# Mutational analysis of a nanobody designed against a HIRAN domain-containing protein

The target is a HIRAN domain-containing protein from Gammaproteobacteria.

Target sequence: MPQLFVAEPDIPPLHLSLAGFQYHRAEGIWPFLRPGLELRLRREPWNRHDPLAVAVYYRREKLGYLPRTDNAAVARWLDQGRTLRASIAGLAEGGYPRGRVQLRVQLTHGAPVLS

Starting nanobody sequence: QVQLQESGGGLVQPGGSLRLSCAASGFTFSDSWMYWVRQAPEKGLEWVSTIEDDDDKTYYADSVKGRFTVSRDNAKNTLYLQMNSLKPEDAAQYYCAKDRGLSTGIATLYRGQGTQVTVSS

Co-folded model of the target and the binder:
Amino acid sequence: MPQLFVAEPDIPPLHLSLAGFQYHRAEGIWPFLRPGLELRLRREPWNRHDPLAVAVYYRREKLGYLPRTDNAAVARWLDQGRTLRASIAGLAEGGYPRGRVQLRVQLTHGAPVLS
Amino acid sequence: QVQLQESGGGLVQPGGSLRLSCAASGFTFSDSWMYWVRQAPEKGLEWVSTIEDDDDKTYYADSVKGRFTVSRDNAKNTLYLQMNSLKPEDAAQYYCAKDRGLSTGIATLYRGQGTQVTVSS
Repeated sequence: MPQLFVAEPDIPPLHLSLAGFQYHRAEGIWPFLRPGLELRLRREPWNRHDPLAVAVYYRREKLGYLPRTDNAAVARWLDQGRTLRASIAGLAEGGYPRGRVQLRVQLTHGAPVLS
Repeated sequence: QVQLQESGGGLVQPGGSLRLSCAASGFTFSDSWMYWVRQAPEKGLEWVSTIEDDDDKTYYADSVKGRFTVSRDNAKNTLYLQMNSLKPEDAAQYYCAKDRGLSTGIATLYRGQGTQVTVSS
């Protein structure tokens, strides 16, 4: 059984716009994206352009990155071993180059271990 | 239950080579990104290498690039790290690690118990 998901009560969720060049690759999956879908966050220490890079995935598909201007707290939490949950908070109609996927990132305790 | 068992560490001279292996069980290995990380006594945990579930995609820390090669054999559920041209600064406990669900940082990876690599003249 997965552990009970518990959000950190003293740190509100972060709301971030999805960023990055992956928006072209994400066009084929756009019809499947909905608010509330859970997303995977992956630290990319190998990223030569941003040492704080955090990639955003839906299932196996990279959608893009957390914005470079706003990723420091999340990158630090991941580097400290903290557990996060990310989801689609909203979608902007009509646009797909950038700023069209709004993300919610929440720091958690005892997040489920899904294997 | 997820199990990761590293092996192949030992004592080598500078310039020498070692091959580390990691036997994995308790999860679908072929669907998991796999990592090598290491820890020296006076340093924190350091990322070494990543291999995606598609084994054409590998990544290396600058300090090991060109000397280390990560690979996987999905039929044997085994991760490998070939380490060539070893330097004293490569001496560390080496851990095989796996991606752990919905959010992944290097410190949150599921790690095995590790294997010790010692480099000395």

All structures and changes in binding described here are computational predictions, not laboratory measurements.

## 1. D99→T

The first step introduces D99→T into the nanobody's CDR3, and predicted affinity decreases. The aspartate forms a salt bridge with target R42, which neutral threonine cannot do. Loss of that charge pairing is the likely cause, although the mutant is placed too uncertainly for its contacts to be read.

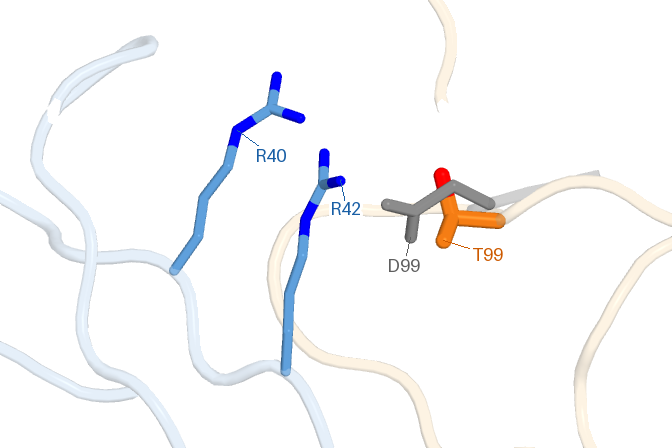
D99→T beside target R40 and R42, with the old side chain in gray, the new one in orange and target residues in blue. The close-ups each come from a single predicted structure, whose polar contacts are dashed; the text counts only contacts that most of the models share.

## 2. D53→W

With D53→W in CDR2, predicted binding is weaker than for the starting design. A bulky, uncharged ring replaces the carboxylate that pairs with target R60. No reliable binding mode emerges, and either the added size or the missing charge could be responsible.

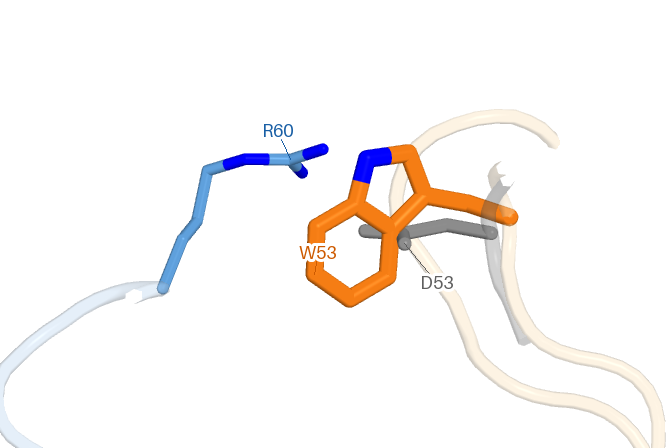
D53→W near target R60, with the variant superimposed on the earlier design's pose.

## 3. Y59→V and D99→E

Combining Y59→V in CDR2 with D99→E in CDR3 is expected to reduce affinity. Valine removes an aromatic ring that rests against target W46, while glutamate keeps the charge facing target R42 but extends it by one carbon. The resulting complex is poorly defined, and the two effects cannot be separated.

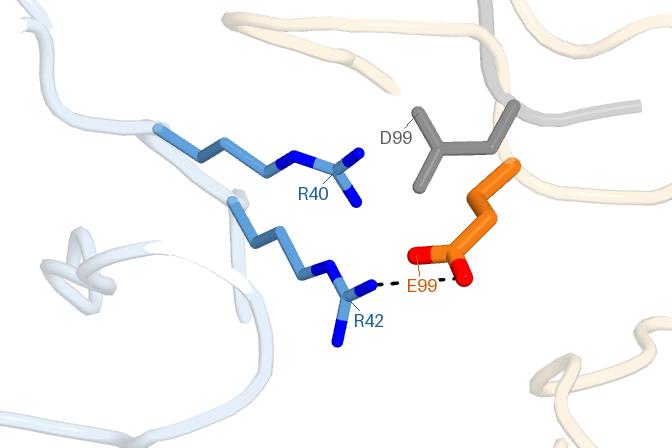
D99→E with target R40 and R42.

## 4. D99→E and G105→L

The CDR3 pair D99→E and G105→L is inferior by the score. Besides lengthening the acidic partner of target R42, it adds a large side chain where glycine only grazes target R43 and L78. Sparse contact need not mean spare room, but without a dependable model, crowding remains a conjecture.

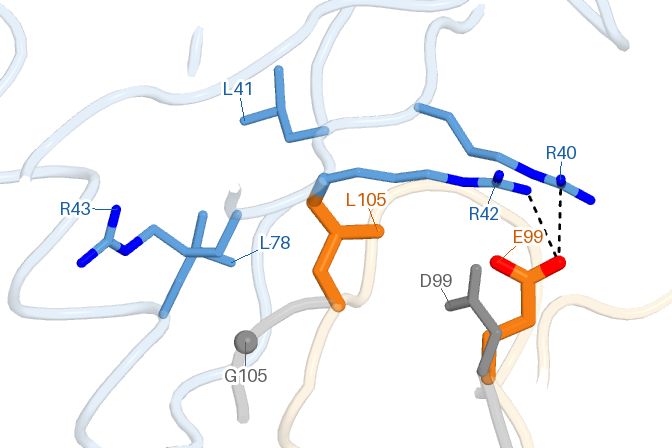
G105→L and D99→E among target R40, L41, R42, R43 and L78.

## 5. T104→L and G105→L

A variant carrying T104→L and G105→L is predicted to bind more weakly. Binder T104 makes backbone hydrogen bonds with L41 and R43 on a target strand. Leucine could in principle keep these, so adjacent bulky side chains may instead distort the loop, though the mutant's geometry is unresolved.

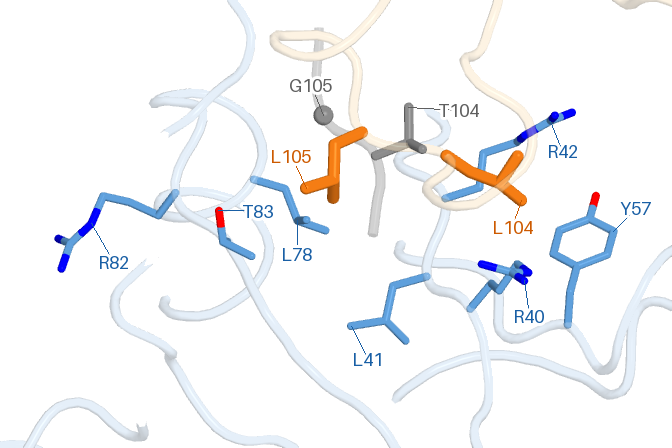
T104→L and G105→L, with target residues including L41, R42 and L78.

## 6. G101→E and G105→A

Predicted affinity decreases when G101→E and G105→A replace both CDR3 glycines. The backbone of binder G101 hydrogen-bonds to target R40, and binder G105 lies near target R43. Glycine permits conformations that other residues resist, which may matter at either site, but the prediction is too uncertain to show this.

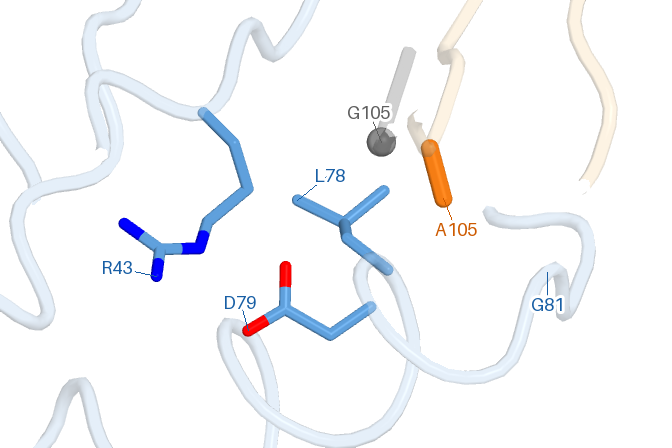
G105→A with target R43, L78, D79 and G81.

## 7. T104→A

On its own, T104→A gives weaker predicted binding and no trustworthy pose. The threonine's hydrogen bonds to target L41 and R43 use backbone atoms that alanine also has, so they do not explain the loss. One possibility is that a β-branched side chain helps hold the extended shape needed for strand pairing.

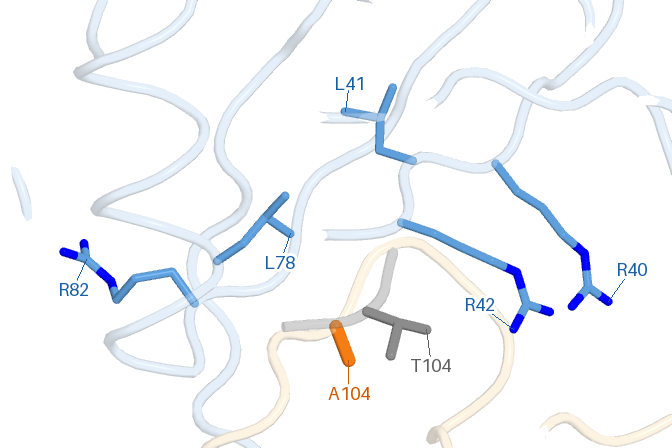
T104→A amid target R40, L41, R42, L78 and R82.

## 8. D53→E and G105→A

Together, D53→E and G105→A are expected to reduce affinity, leaving the starting design as the running best. Each adds just one carbon, the first opposite target R60 and the second near target R43 and L78. The nanobody nonetheless cannot be placed reliably, suggesting that at least one site is geometrically demanding.

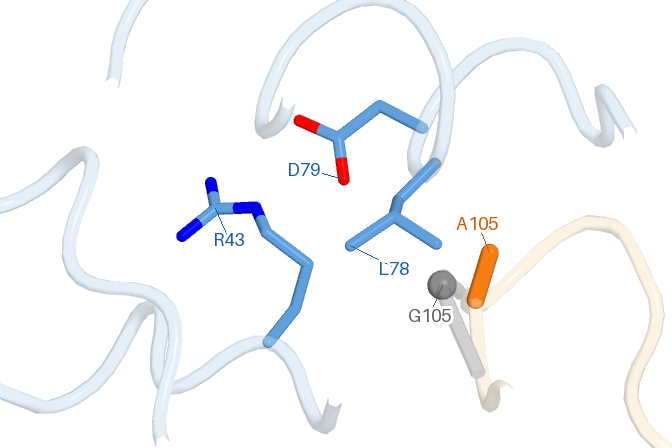
G105→A beside target R43, L78 and D79.

## 9. S103→Y

With S103→Y in CDR3, predicted affinity increases greatly, and this variant becomes the running best. Serine packs only against target L84, whereas tyrosine spreads across target L41, L84, R85 and A86. It also hydrogen-bonds to target E38 and the backbone of L39 and A86. A broad ring with a polar tip appears well matched to this partly hydrophobic, partly polar surface. Its neighbours gain packing too, binder L102 against target R40 and binder T104 against target R42.

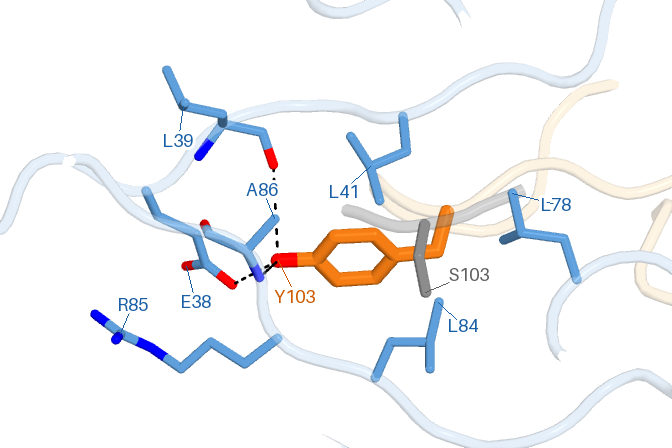
S103→Y with target E38, L39, L41, L78, L84, R85 and A86.

## 10. L102→I

Added to the new running best, L102→I makes predicted binding much weaker. The leucine lies against target E38 and R40, and its backbone pairs with target L41. Isoleucine moves the branch point closer to the backbone without changing size or hydrophobicity. The mutant has no well-defined placement, and the contacts do not explain so large a loss.

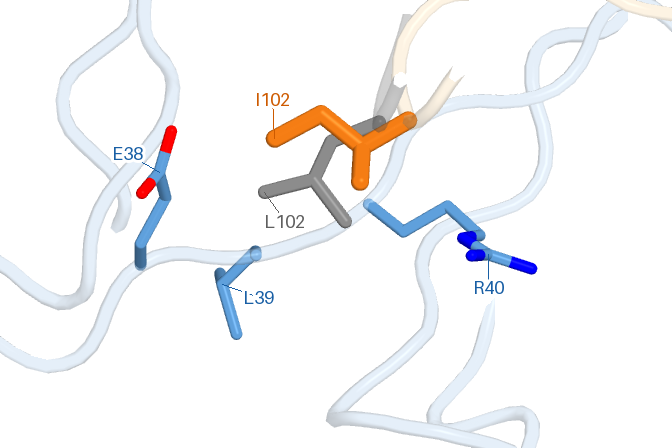
L102→I beside target E38, L39 and R40.

## 11. D99→W and L102→Y

The double mutation D99→W and L102→Y is far inferior by the score. In the running best, binder D99 forms salt bridges with target R40 and R42, and binder L102 also touches that R40. The aromatic replacements remove the charge and may crowd the strand, but no credible complex results and neither can be singled out.

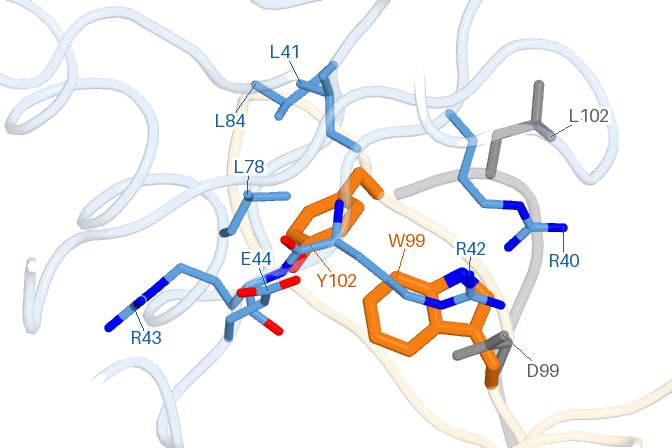
L102→Y and D99→W overlaid on the earlier design's pose, with target R40 to E44, L78 and L84.

## 12. T104→V and A107→G

With T104→V and A107→G in CDR3, the nanobody is predicted to bind far more tightly, and both mutations join Y103 in the running best. Valine, β-branched like threonine, retains the backbone bonds to target L41 and R43 and the packing against R42. Where alanine merely brushes target D79, Q80 and G81, glycine forms backbone hydrogen bonds with L78 and D79 of a target helix.

Elsewhere, binder Y35 gains a hydrogen bond to target R42, while binder Y103 loses its bond to target L39. Removing the alanine methyl plausibly lets the loop approach the helix, but neither mutation is tested alone, so the gain belongs to the pair.

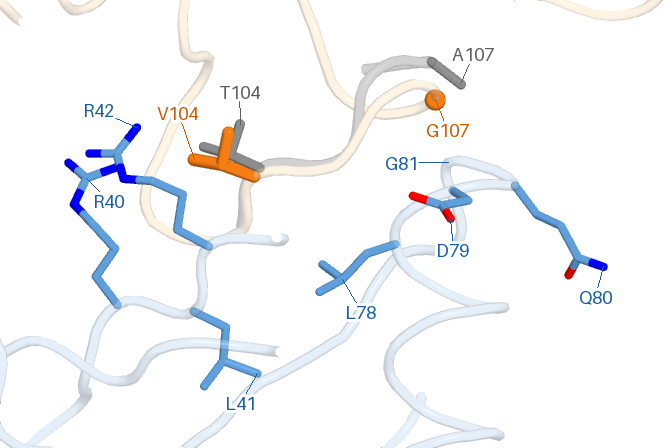
T104→V and A107→G with target R40 to R42 and L78 to G81.

## 13. L102→I

Repeated in this background, L102→I leaves predicted affinity essentially unchanged and is not retained. Isoleucine reproduces the packing against target E38 and R40 and the backbone bond to L41. The contrast with step 10 suggests that a better-anchored loop can absorb the change in shape.

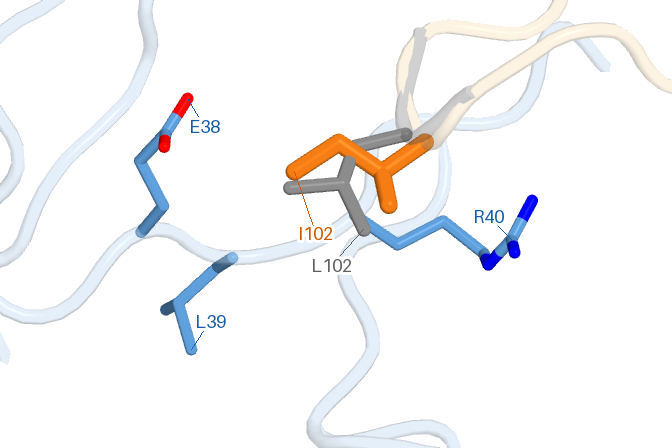
L102→I with target E38, L39 and R40.

## 14. K57→T

The CDR2 mutation K57→T is about equal by the score, and the running best keeps its lysine. Neither residue makes persistent contact with the target, which probably explains why removing the charge matters little.

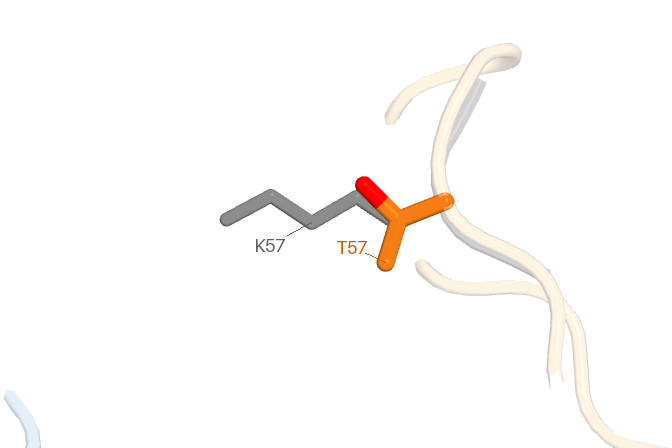
K57→T, with no target residue near enough to be drawn.

## 15. V104→E and G105→I

Predicted affinity decreases sharply with V104→E and G105→I. Glutamate replaces the valine paired with target L41 and R43, and isoleucine adds bulk near target L78 and D79. Any attraction between the new acid and target R42 appears insufficient to compensate. The bound arrangement becomes uncertain, and either mutation could account for the loss.

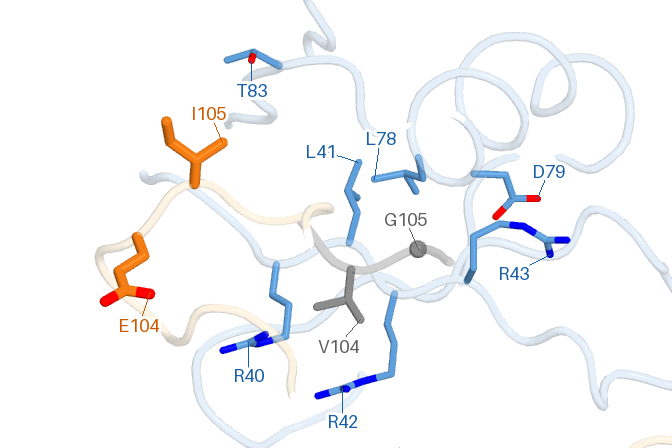
V104→E and G105→I superimposed on the earlier design's pose, with target R40 to R43, L78, D79 and T83.

## 16. Y59→V and Y103→M

Introducing Y59→V with Y103→M is expected to reduce affinity greatly. Valine still touches target W46. Methionine packs against target L41, L78 and L84, but gives up tyrosine's hydrogen bonds to E38 and A86 and its packing against R85 and A86. Binder D99 also loses its salt bridge to target R42. These losses point toward position 103, although a contribution from Y59→V cannot be excluded.

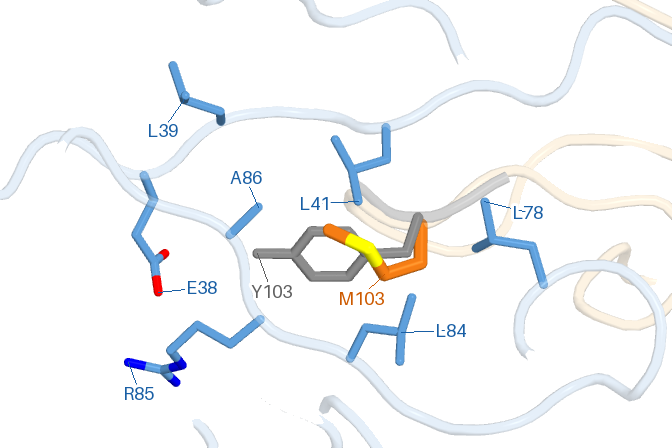
Y103→M among target E38, L39, L41, L78, L84, R85 and A86.

## 17. Y35→R

After Y35→R in CDR1, predicted binding is much weaker. The tyrosine's hydrogen bond to target R42 gives way to a positive charge close to that arginine, making repulsion a likely cause. The salt bridge from binder D99 to target R40 also disappears, as does the backbone bond from binder G107 to target L78.

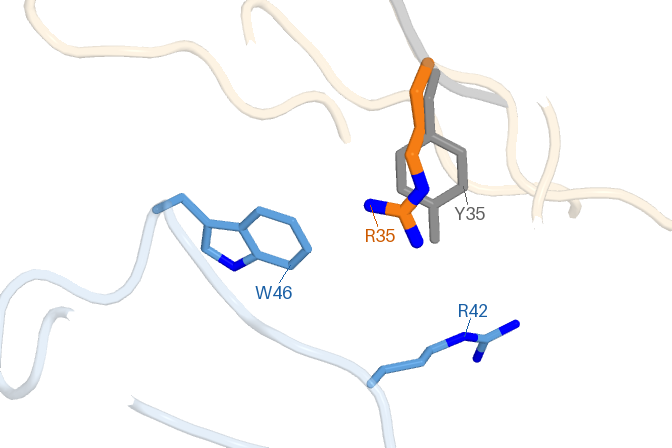
Y35→R beside target R42 and W46.

## 18. G105→T

The single mutant G105→T is predicted to bind far more weakly, with no convincing bound structure. The glycine makes only glancing contact with target R43, L78 and D79, so its value probably lies in its small size or backbone freedom. This reading also fits the losses seen when alanine, leucine or isoleucine replaces it alongside other mutations.

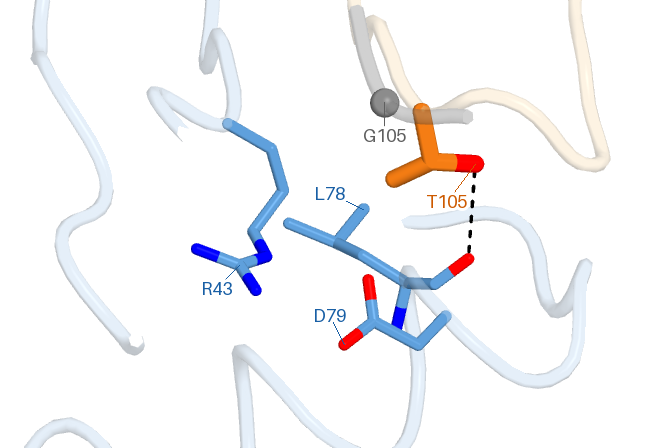
G105→T near target R43, L78 and D79.

## The final design and the target's preferences

The best design overall comes from step 12. It carries S103→Y, T104→V and A107→G, has a confidently modelled interface, and is predicted to bind far more tightly than the starting nanobody.

Final nanobody sequence: QVQLQESGGGLVQPGGSLRLSCAASGFTFSDSWMYWVRQAPEKGLEWVSTIEDDDDKTYYADSVKGRFTVSRDNAKNTLYLQMNSLKPEDAAQYYCAKDRGLYVGIGTLYRGQGTQVTVSS

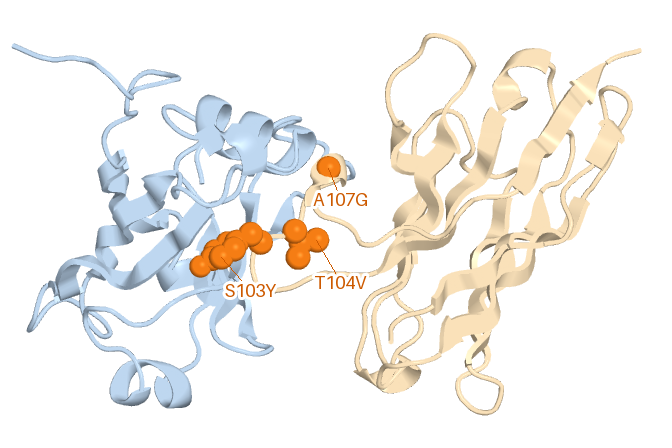
The final complex, with the target in pale blue, the nanobody in pale orange and the side chains that differ from the start as orange spheres.

The predictions favor a CDR3 that engages the target backbone, pairing with strand residues L41 and R43 through binder positions 102 and 104, and with helix residues L78 and D79 through position 107. Tyrosine at binder position 103, offering both packing and hydrogen bonds, gives the clearest individual gain. Valine at 104 and glycine at 107 are favored as a pair, and glycine is preferred at 105. Leucine suits 102, where isoleucine is tolerated only in the final background.

Around this loop, the models favor acidic or neutral polar partners for the target's arginines: binder D99 for R40 and R42, binder Y35 for R42, and binder D53 for R60. Framework D62 pairs with target R48, and binder W33, W47, T50 and Y59 surround target W46, although none of these is tested alone. The predictions argue against removing the acids at binder positions 53 and 99, placing positive charge beside target R42, trimming binder position 104 to alanine, or adding a side chain at 105.